Engineer: The target is the GIY-YIG domain of UvrABC system protein C from Haloquadratum walsbyi. The site spans helices, strands and adjoining loops, and the binder is a nanobody.

Target sequence: AEPGVYQFLEDNTVRYVGKALELRDRVRSYADPRSERIRQMVARADDIDIALTETETQALLLEANLIKRHQPRYNV

Starting binder: EVQLVESGGGLVKPGGSLRLSCAASGRTPRIFSMAWFRQAPGKEREFVSAIRGSGRTYYADSVKGRFTISRDNAKNSLYLQMNSLRAEDTAVYYCAAVLVPISPRDPSEYDYWGQGTLVTVSS

A model of the two together, with the target as the first chain:
Amino acid sequence: AEPGVYQFLEDNTVRYVGKALELRDRVRSYADPRSERIRQMVARADDIDIALTETETQALLLEANLIKRHQPRYNV
Amino acid sequence: EVQLVESGGGLVKPGGSLRLSCAASGRTPRIFSMAWFRQAPGKEREFVSAIRGSGRTYYADSVKGRFTISRDNAKNSLYLQMNSLRAEDTAVYYCAAVLVPISPRDPSEYDYWGQGTLVTVSS
């Protein structure tokens, strides 16, 4: 398991932030997005930044801070 | 489904240049990472270079300054310009792709692979 946070970018703008306990599997799942909102986000993105954390709690806190900082368009 | 087809390999003398191409077909969203790996006979497949849709690039130390990766998202194509070629560069070169690798240098991270193109550097 590799807990962590990922940020989808469009032209260096953070458009979506998420976290996962199994980061590799979670990021790969975006090849087949489950909602129209996420499909649109993935179709526009040109990069993804990944940050591994030591624990799931660290990932949760980092995710919350990044959402607050960036106010990403596709996060609810 | 993504299909990858490499071309441009051949025989070249040390110090020479080659340009490899990889044509991608199927759905290759802009965010896909693409990479070149190579495998010499009897050796494990090794990382050469990778590029993100944003243009961010990665290179193996052994090829830095000699090889240049690029991509043309409109044509769904990946390129590797190889200059100052050496005998140690002889290998089958493979194009690979995945949405995003956590460890871009690790071939197990890549979901899609071409069949390879042979590059031989010899006098």
């Amino acid at each position: 398991a590799e807990p962590g946070v990922y940020q989808f970018l469009e032209d260096n703008t953070v458009r979506y932030v998420g976290k996962a306990l199994e980061l590799r599997d979670r990021v790969r799942s975006y090849a087949d997005p489950r909602s129209e909102r996420i499909r649109q986000m993935v179709a526009r993105a040109d990069d993804i930044d990944i940050a591994l954390t030591e624990t799931e709690t660290q990932a949760l806190l980092l995710e919350a801070n990044l959402i607050k900082r960036h106010q990403p368009r596709y996060n609810v | 489904e993504v299909q990858l087809v490499e071309s441009g390999g051949g025989l070249v003398k040390p110090g020479g240049s080659l340009r490899l191409s990889c044509a991608a077909s199927g759905r290759t969203p802009r965010i896909f990472s693409m990479a070149w790996f190579r495998q010499a006979p009897g050796k494990e497949r090794e990382f050469v270079s990778a590029i993100r849709g944003s243009g961010r690039t990665y290179y193996a130390d052994s090829v830095k300054g000699r090889f240049t990766i690029s991509r043309d998202n409109a044509k769904n194509s990946l390129y590797l310009q190889m200059n100052s070629l050496r005998a140690e560069d002889t290998a089958v070169y493979y194009c690979a792709a995945v949405l995003v690798p956590i460890s871009p240098r690790d071939p197990s991270e890549y979901d899609y692979w071409g069949q390879g193109t042979l590059v031989t550097v010899s006098s």

Analyst: All structures and binding effects here are computed, not measured. Numbering runs sequentially along each chain, without an antibody scheme.

Engineer: Does S54E, in CDR2, strengthen the binder's hold?

Analyst: No, predicted binding gets weaker. Binder Ser54 sits against target Asp46 and Asp47, hydrogen-bonding to both. With glutamate, no reliable pose emerges, plausibly because a longer, negative side chain crowds two acids. The starting design remains the running best.

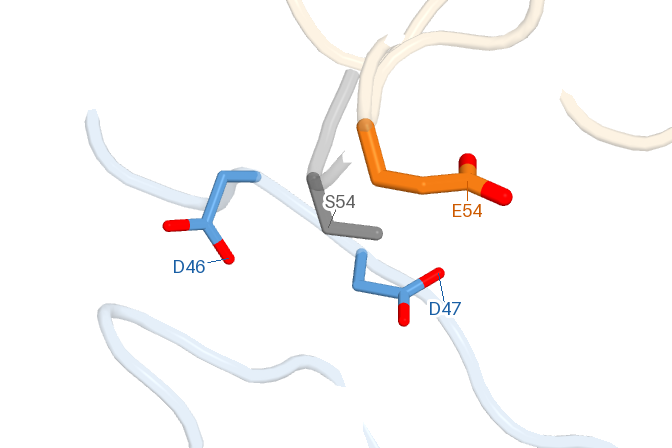
S54E is shown beside target Asp46 and Asp47, with the old side chain gray, the new orange and target residues blue. Here and below, any dashes link polar atoms that lie close in one sampled model; some don't hold up in repeat predictions, and the text doesn't count them.

Engineer: Estimate whether I31A/D111L, in CDR1 and CDR3, improves, impairs or maintains binding.

Analyst: It likely impairs it. Shortening binder Ile31 gives up target Phe8 and Ala45, though it gains Ile48. Binder Leu111 touches target Arg28 but cannot form aspartate's salt bridge. Either loss could be responsible.

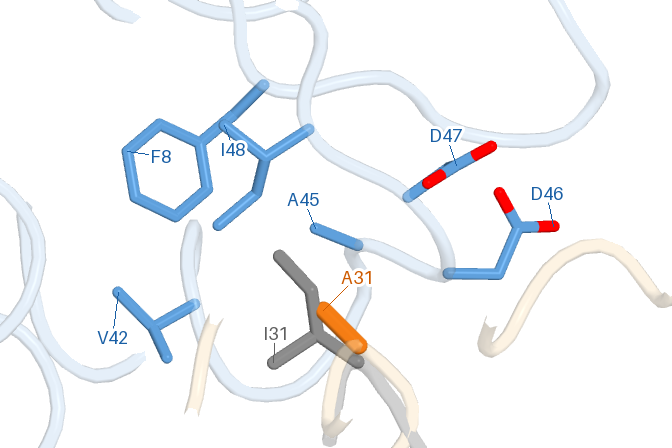
I31A is shown with target Phe8, Ala45 and Ile48.

Engineer: Does S54Y/I102W, in CDR2 and CDR3, reduce the hold?

Analyst: Yes, the predicted hold is reduced. Binder Ser54's hydrogen bonds and Ile102's contacts with target Leu23 and Arg24 give way to an uncertain pose. Both replacements add bulk, but this mutant cannot separate their effects.

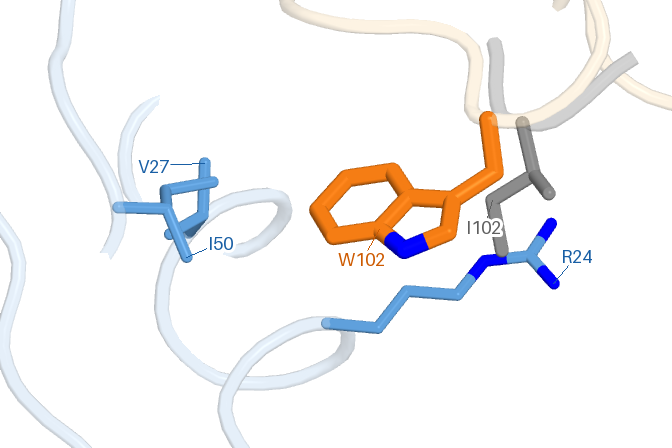
I102W is shown near target Arg24, Val27 and Ile50, with the old binder overlaid on the new pose.

Engineer: What does I31M do to affinity?

Analyst: It raises predicted affinity slightly and becomes the running best. Binder Met31 keeps target Phe8, Ala45 and Asp46, trades Asp47 for Ile48, and adds a backbone hydrogen bond with Ala45. Binder Arg30 also bonds to target Arg44's backbone. The flexible, nonpolar methionine may help the loop settle.

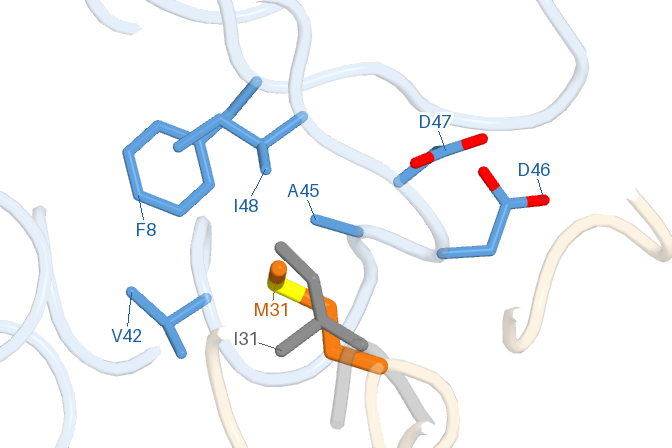
I31M is shown among target Phe8, Ala45, Asp46 and Ile48.

Engineer: Does D111Y strengthen binding?

Analyst: No, computed binding weakens. Binder Asp111 pairs with target Arg28, whereas tyrosine finds no lasting partner. New contacts elsewhere apparently fail to make up for the missing charge pair.

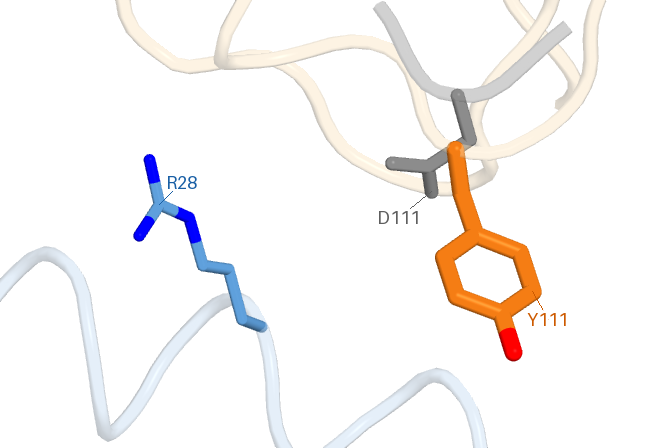
D111Y is shown beside target Arg28.

Engineer: Would R30D/M31R, in CDR1, improve, impair or maintain binding?

Analyst: It likely impairs it severely, leaving no dependable pose. Binder Arg30 forms salt bridges with target Asp11 and Asp46, and Met31 rests against target Phe8. The mutant puts an acid near acids and a charge near a nonpolar ring; either could be costly.

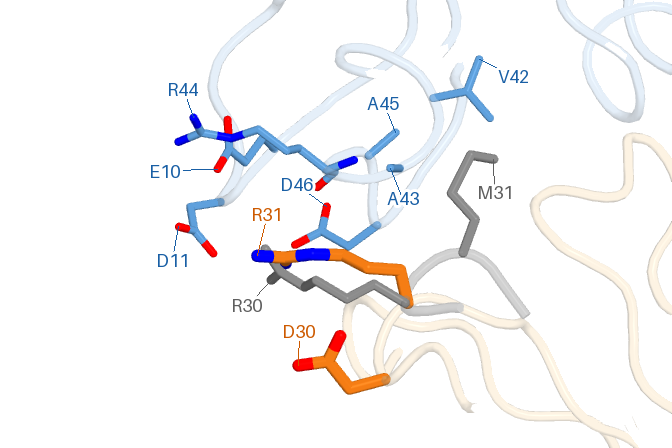
R30D/M31R is shown with target Asp11, Ala45 and Asp46.

Engineer: Does I102F loosen the hold?

Analyst: No, the predicted hold becomes much firmer, making this the running best. Just before the change, binder Ile102 touches target Arg24, Val27 and Ile50. Phenylalanine keeps those and reaches Leu23, while binder Val100 gains target Phe8 and Tyr30. The broad ring seems to fill this largely hydrophobic patch between helix and strand better.

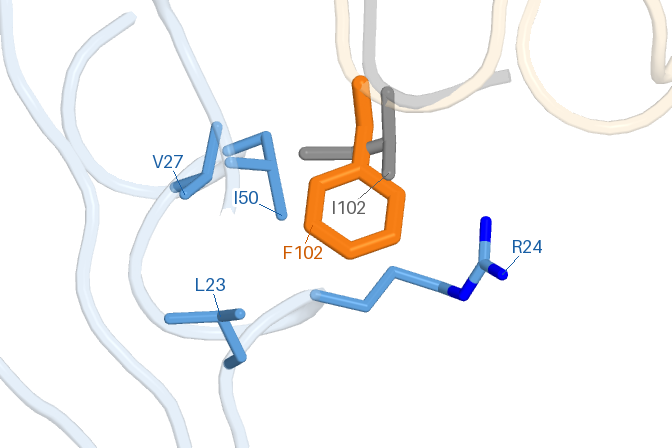
I102F is shown among target Leu23, Arg24, Val27 and Ile50.

Engineer: What does D111Y do to affinity on this new background?

Analyst: It lowers predicted affinity again. The salt bridge to target Arg28 disappears, and tyrosine makes no stable contact in return. Better packing elsewhere does not appear to make that charge dispensable.

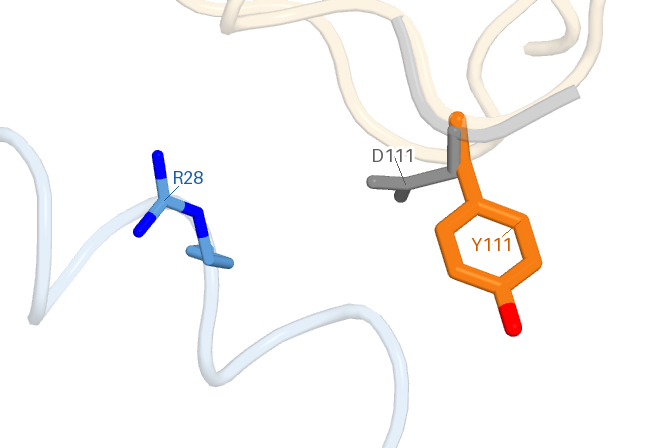
D111Y is shown with target Arg28.

Engineer: Does S54Y alone strengthen binding?

Analyst: No, modelled binding gets much weaker. Binder Ser54 nestles against target Asp46 and Asp47, but the tyrosine mutant cannot be placed reliably. Since glutamate also does poorly, limited room or the loss of serine's hydrogen bonding is a likelier shared cause than charge.

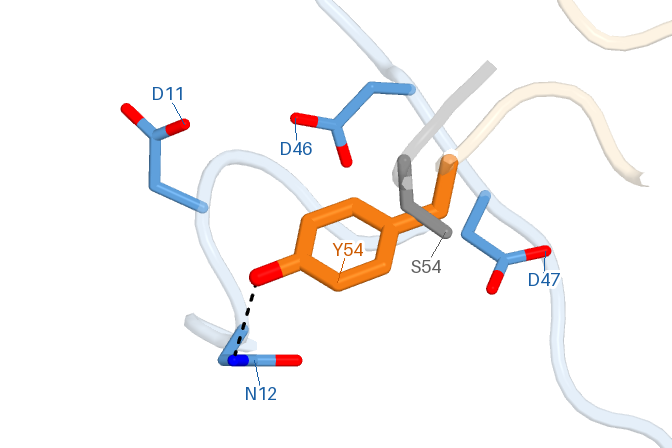
S54Y is shown near target Asp11, Asn12, Asp46 and Asp47.

Engineer: Estimate whether R56H, in CDR2, improves, impairs or maintains binding.

Analyst: It likely impairs it greatly. Binder Arg56 pairs with target Asp47 and Asp49 and hydrogen-bonds to Ile48's backbone. Histidine, shorter and mostly neutral, sustains none of this. Binder Arg30 also loses its salt bridges, suggesting the disturbance spreads to CDR1.

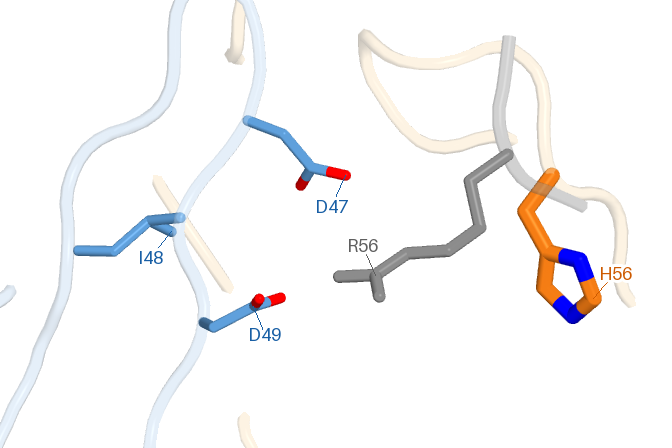
R56H is shown beside target Asp47, Ile48 and Asp49.

Engineer: Does M31I/E109D, in CDR1 and CDR3, reduce the hold?

Analyst: No, the predicted hold becomes slightly firmer, and both changes enter the running best. Restored binder Ile31 loses target Ile48 but makes the backbone bond to Ala45, which Met31 lacks on this background. Binder Asp109 keeps glutamate's salt bridge with target Arg24 while dropping a hydrogen bond to Arg28. Neither change can be credited alone.

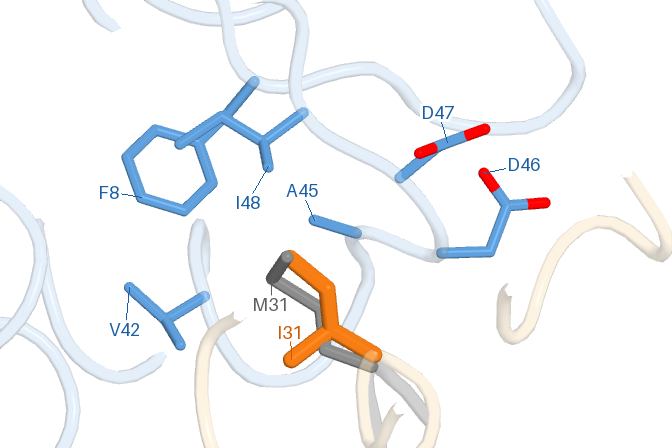
M31I is shown with target Phe8, Ala45 and Ile48.

Engineer: What does R27F, in CDR1, do to affinity?

Analyst: It lowers predicted affinity sharply. Binder Arg27 donates a hydrogen bond to target Ala31's backbone, which a phenyl ring cannot do. The new residue stays unengaged, the pose shifts, and binder Arg30 loses its bridge to target Asp11. Arg27 may help position the binder's loop.

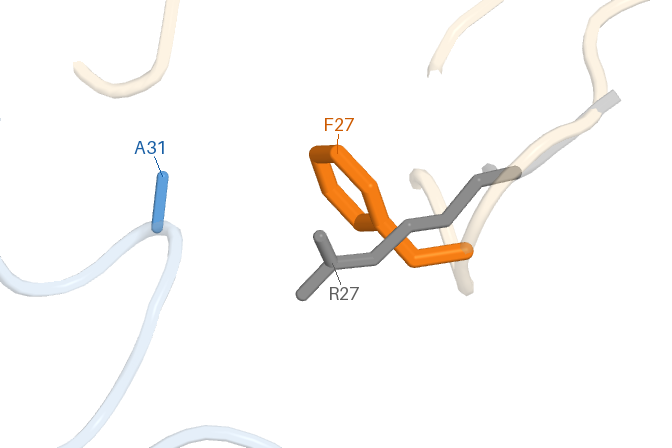
R27F is shown beside target Ala31.

Engineer: Does V100F/S108R, in CDR3, strengthen binding?

Analyst: No, predicted binding stays roughly level, so neither change is kept. Binder Phe100 retains valine's contacts with target Phe8, Val27, Tyr30 and Ala31, adding Val42 and Ile48. Binder Ser108 only grazes target Arg24 and Arg28, while arginine brings a like charge near Arg24. Extra packing and repulsion might cancel.

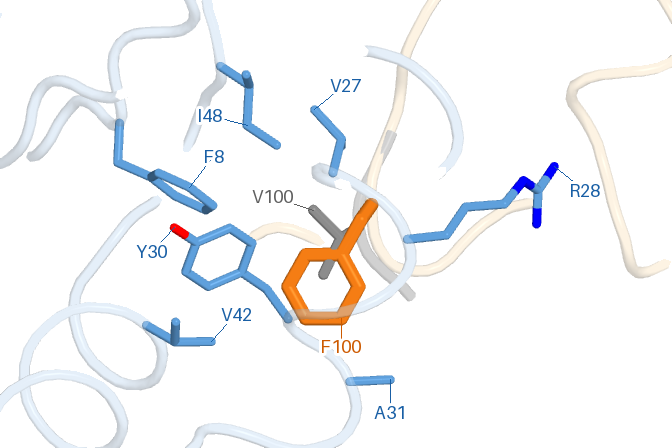
V100F is shown among target Phe8, Val27, Tyr30, Val42 and Ile48.

Engineer: Would G53R, in CDR2, improve, impair or maintain binding?

Analyst: It likely impairs it slightly. Binder Gly53 shares a backbone hydrogen bond with target Asp46. Arginine merely leans on that residue, forming no salt bridge, and binder Arg30 leaves target Asp11 for other partners. Backbone fit may matter more here than added charge.

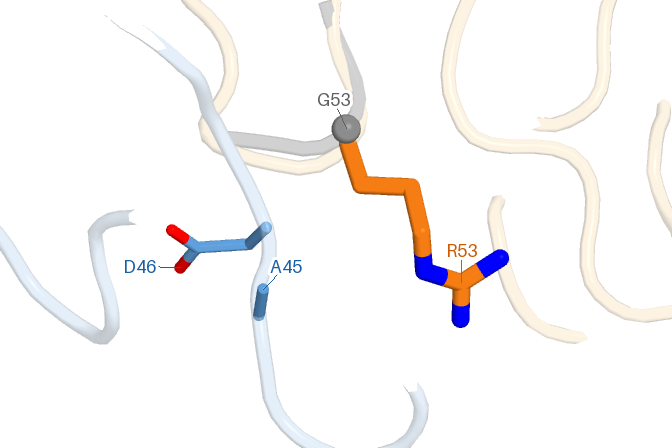
G53R is shown beside target Ala45 and Asp46.

Engineer: Does V100F/P104L, in CDR3, weaken the hold?

Analyst: Yes, the computed hold is greatly reduced. Binder Phe100 now meets target Ile48 and Ile50 in place of valine's patch around Phe8 and Tyr30. Neither proline nor leucine at binder position 104 makes a persistent contact. Proline might shape the loop, but its role is not isolated.

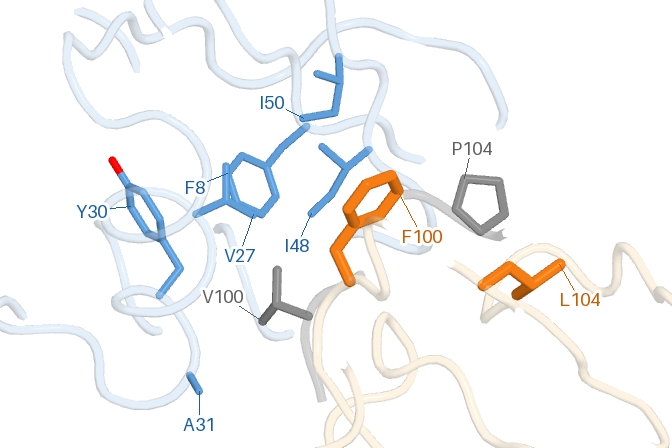
V100F/P104L is shown with target Phe8, Tyr30, Ile48 and Ile50.

Engineer: What does D109Y do to affinity?

Analyst: Nothing meaningful; predicted affinity holds steady, and the running best stands. Binder Tyr109 lies against target Arg24 instead of forming a salt bridge, while binder Arg30 gains a bridge to target Glu10. These gains may offset the loss.

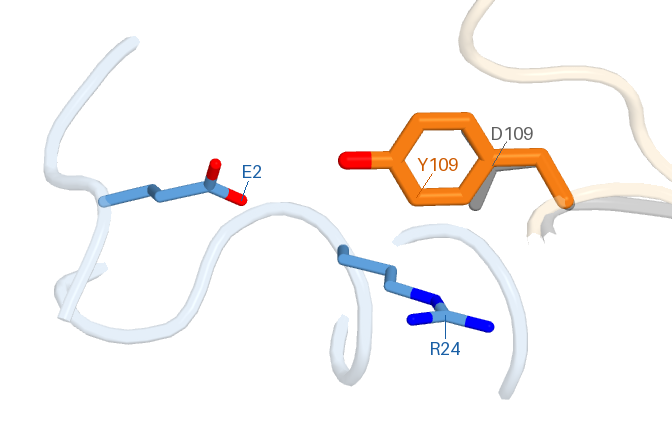
D109Y is shown near target Glu2 and Arg24.

Engineer: Does F102D strengthen binding?

Analyst: No, predicted binding gets far weaker. Binder Asp102 forms a salt bridge with target Arg24, but surrenders the ring's contacts with Leu23, Val27 and Ile50 and approaches the target's negative Glu2. A charge pair seems a poor substitute for covering this nonpolar surface.

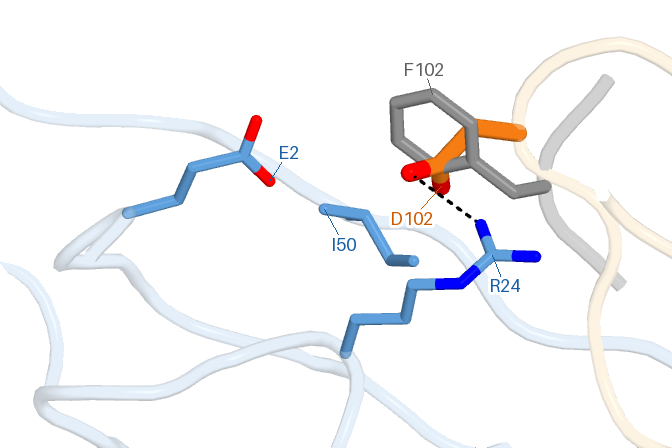
F102D is shown near target Glu2, Arg24 and Ile50, with the old binder overlaid on the new pose.

Engineer: Estimate whether I31L improves, impairs or maintains binding.

Analyst: It likely impairs it, although binder Leu31 keeps isoleucine's contacts. Elsewhere, binder Leu99 and Pro101 lose target Ala31 and Ile48 respectively, while new salt bridges appear. The contacts do not clearly explain this result.

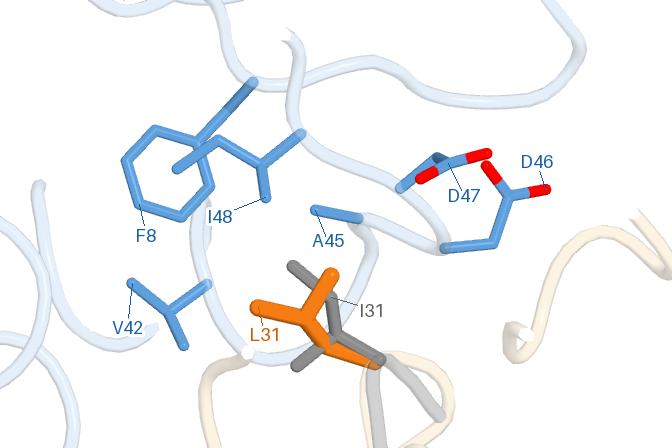
I31L is shown among target Phe8, Ala45, Asp46 and Asp47.

Engineer: Does R56N reduce the hold?

Analyst: Yes, the predicted hold drops steeply. Binder Asn56 keeps none of arginine's links to target Asp47, Ile48 and Asp49. Together with the histidine mutant, this suggests that polarity is insufficient and the position needs reach and positive charge.

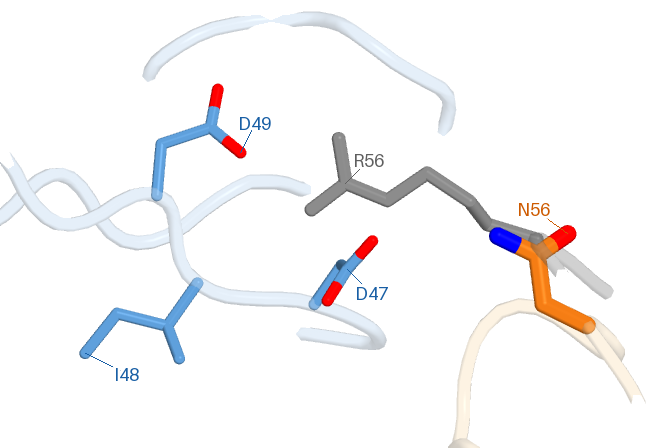
R56N is shown beside target Asp47, Ile48 and Asp49.

Engineer: Which design is best overall?

Analyst: The one carrying I102F/E109D, with binder position 31 back at isoleucine. It is predicted to bind far better than the start, with a confidently modelled interface.

Final binder: EVQLVESGGGLVKPGGSLRLSCAASGRTPRIFSMAWFRQAPGKEREFVSAIRGSGRTYYADSVKGRFTISRDNAKNSLYLQMNSLRAEDTAVYYCAAVLVPFSPRDPSDYDYWGQGTLVTVSS

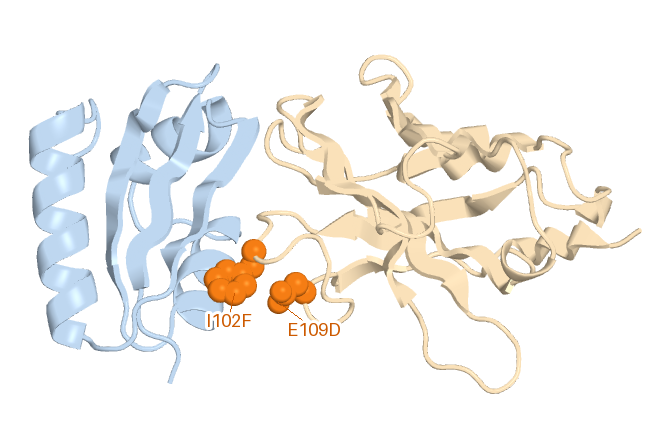
The whole final complex shows the target in pale blue and the binder in pale orange, with the I102F/E109D side chains as orange spheres.

Engineer: What does this target want from a binder?

Analyst: The predictions favor hydrophobic packing flanked by matched charges. Phenylalanine at binder position 102 gives the clearest gain, covering target Leu23, Arg24, Val27 and Ile50. Around target Phe8, binder Val100 supplies nonpolar contact, as does isoleucine or methionine at position 31.

The target's acids favor arginine at binder position 30, facing Asp11 and Asp46, and at 56, facing Asp47 and Asp49. Small binder residues Gly53 and Ser54 suit backbone pairing with the target strand, and binder Arg27 ties onto target Ala31. On the basic helix, target Arg28 favors binder Asp111, while Arg24 accepts an acid or tyrosine at binder position 109.

In the binder, the predictions argue against bulk at 53 or 54, shorter neutral residues at 56, phenylalanine at 27, leucine at 31, an acid at 102, and removing the charge at 111.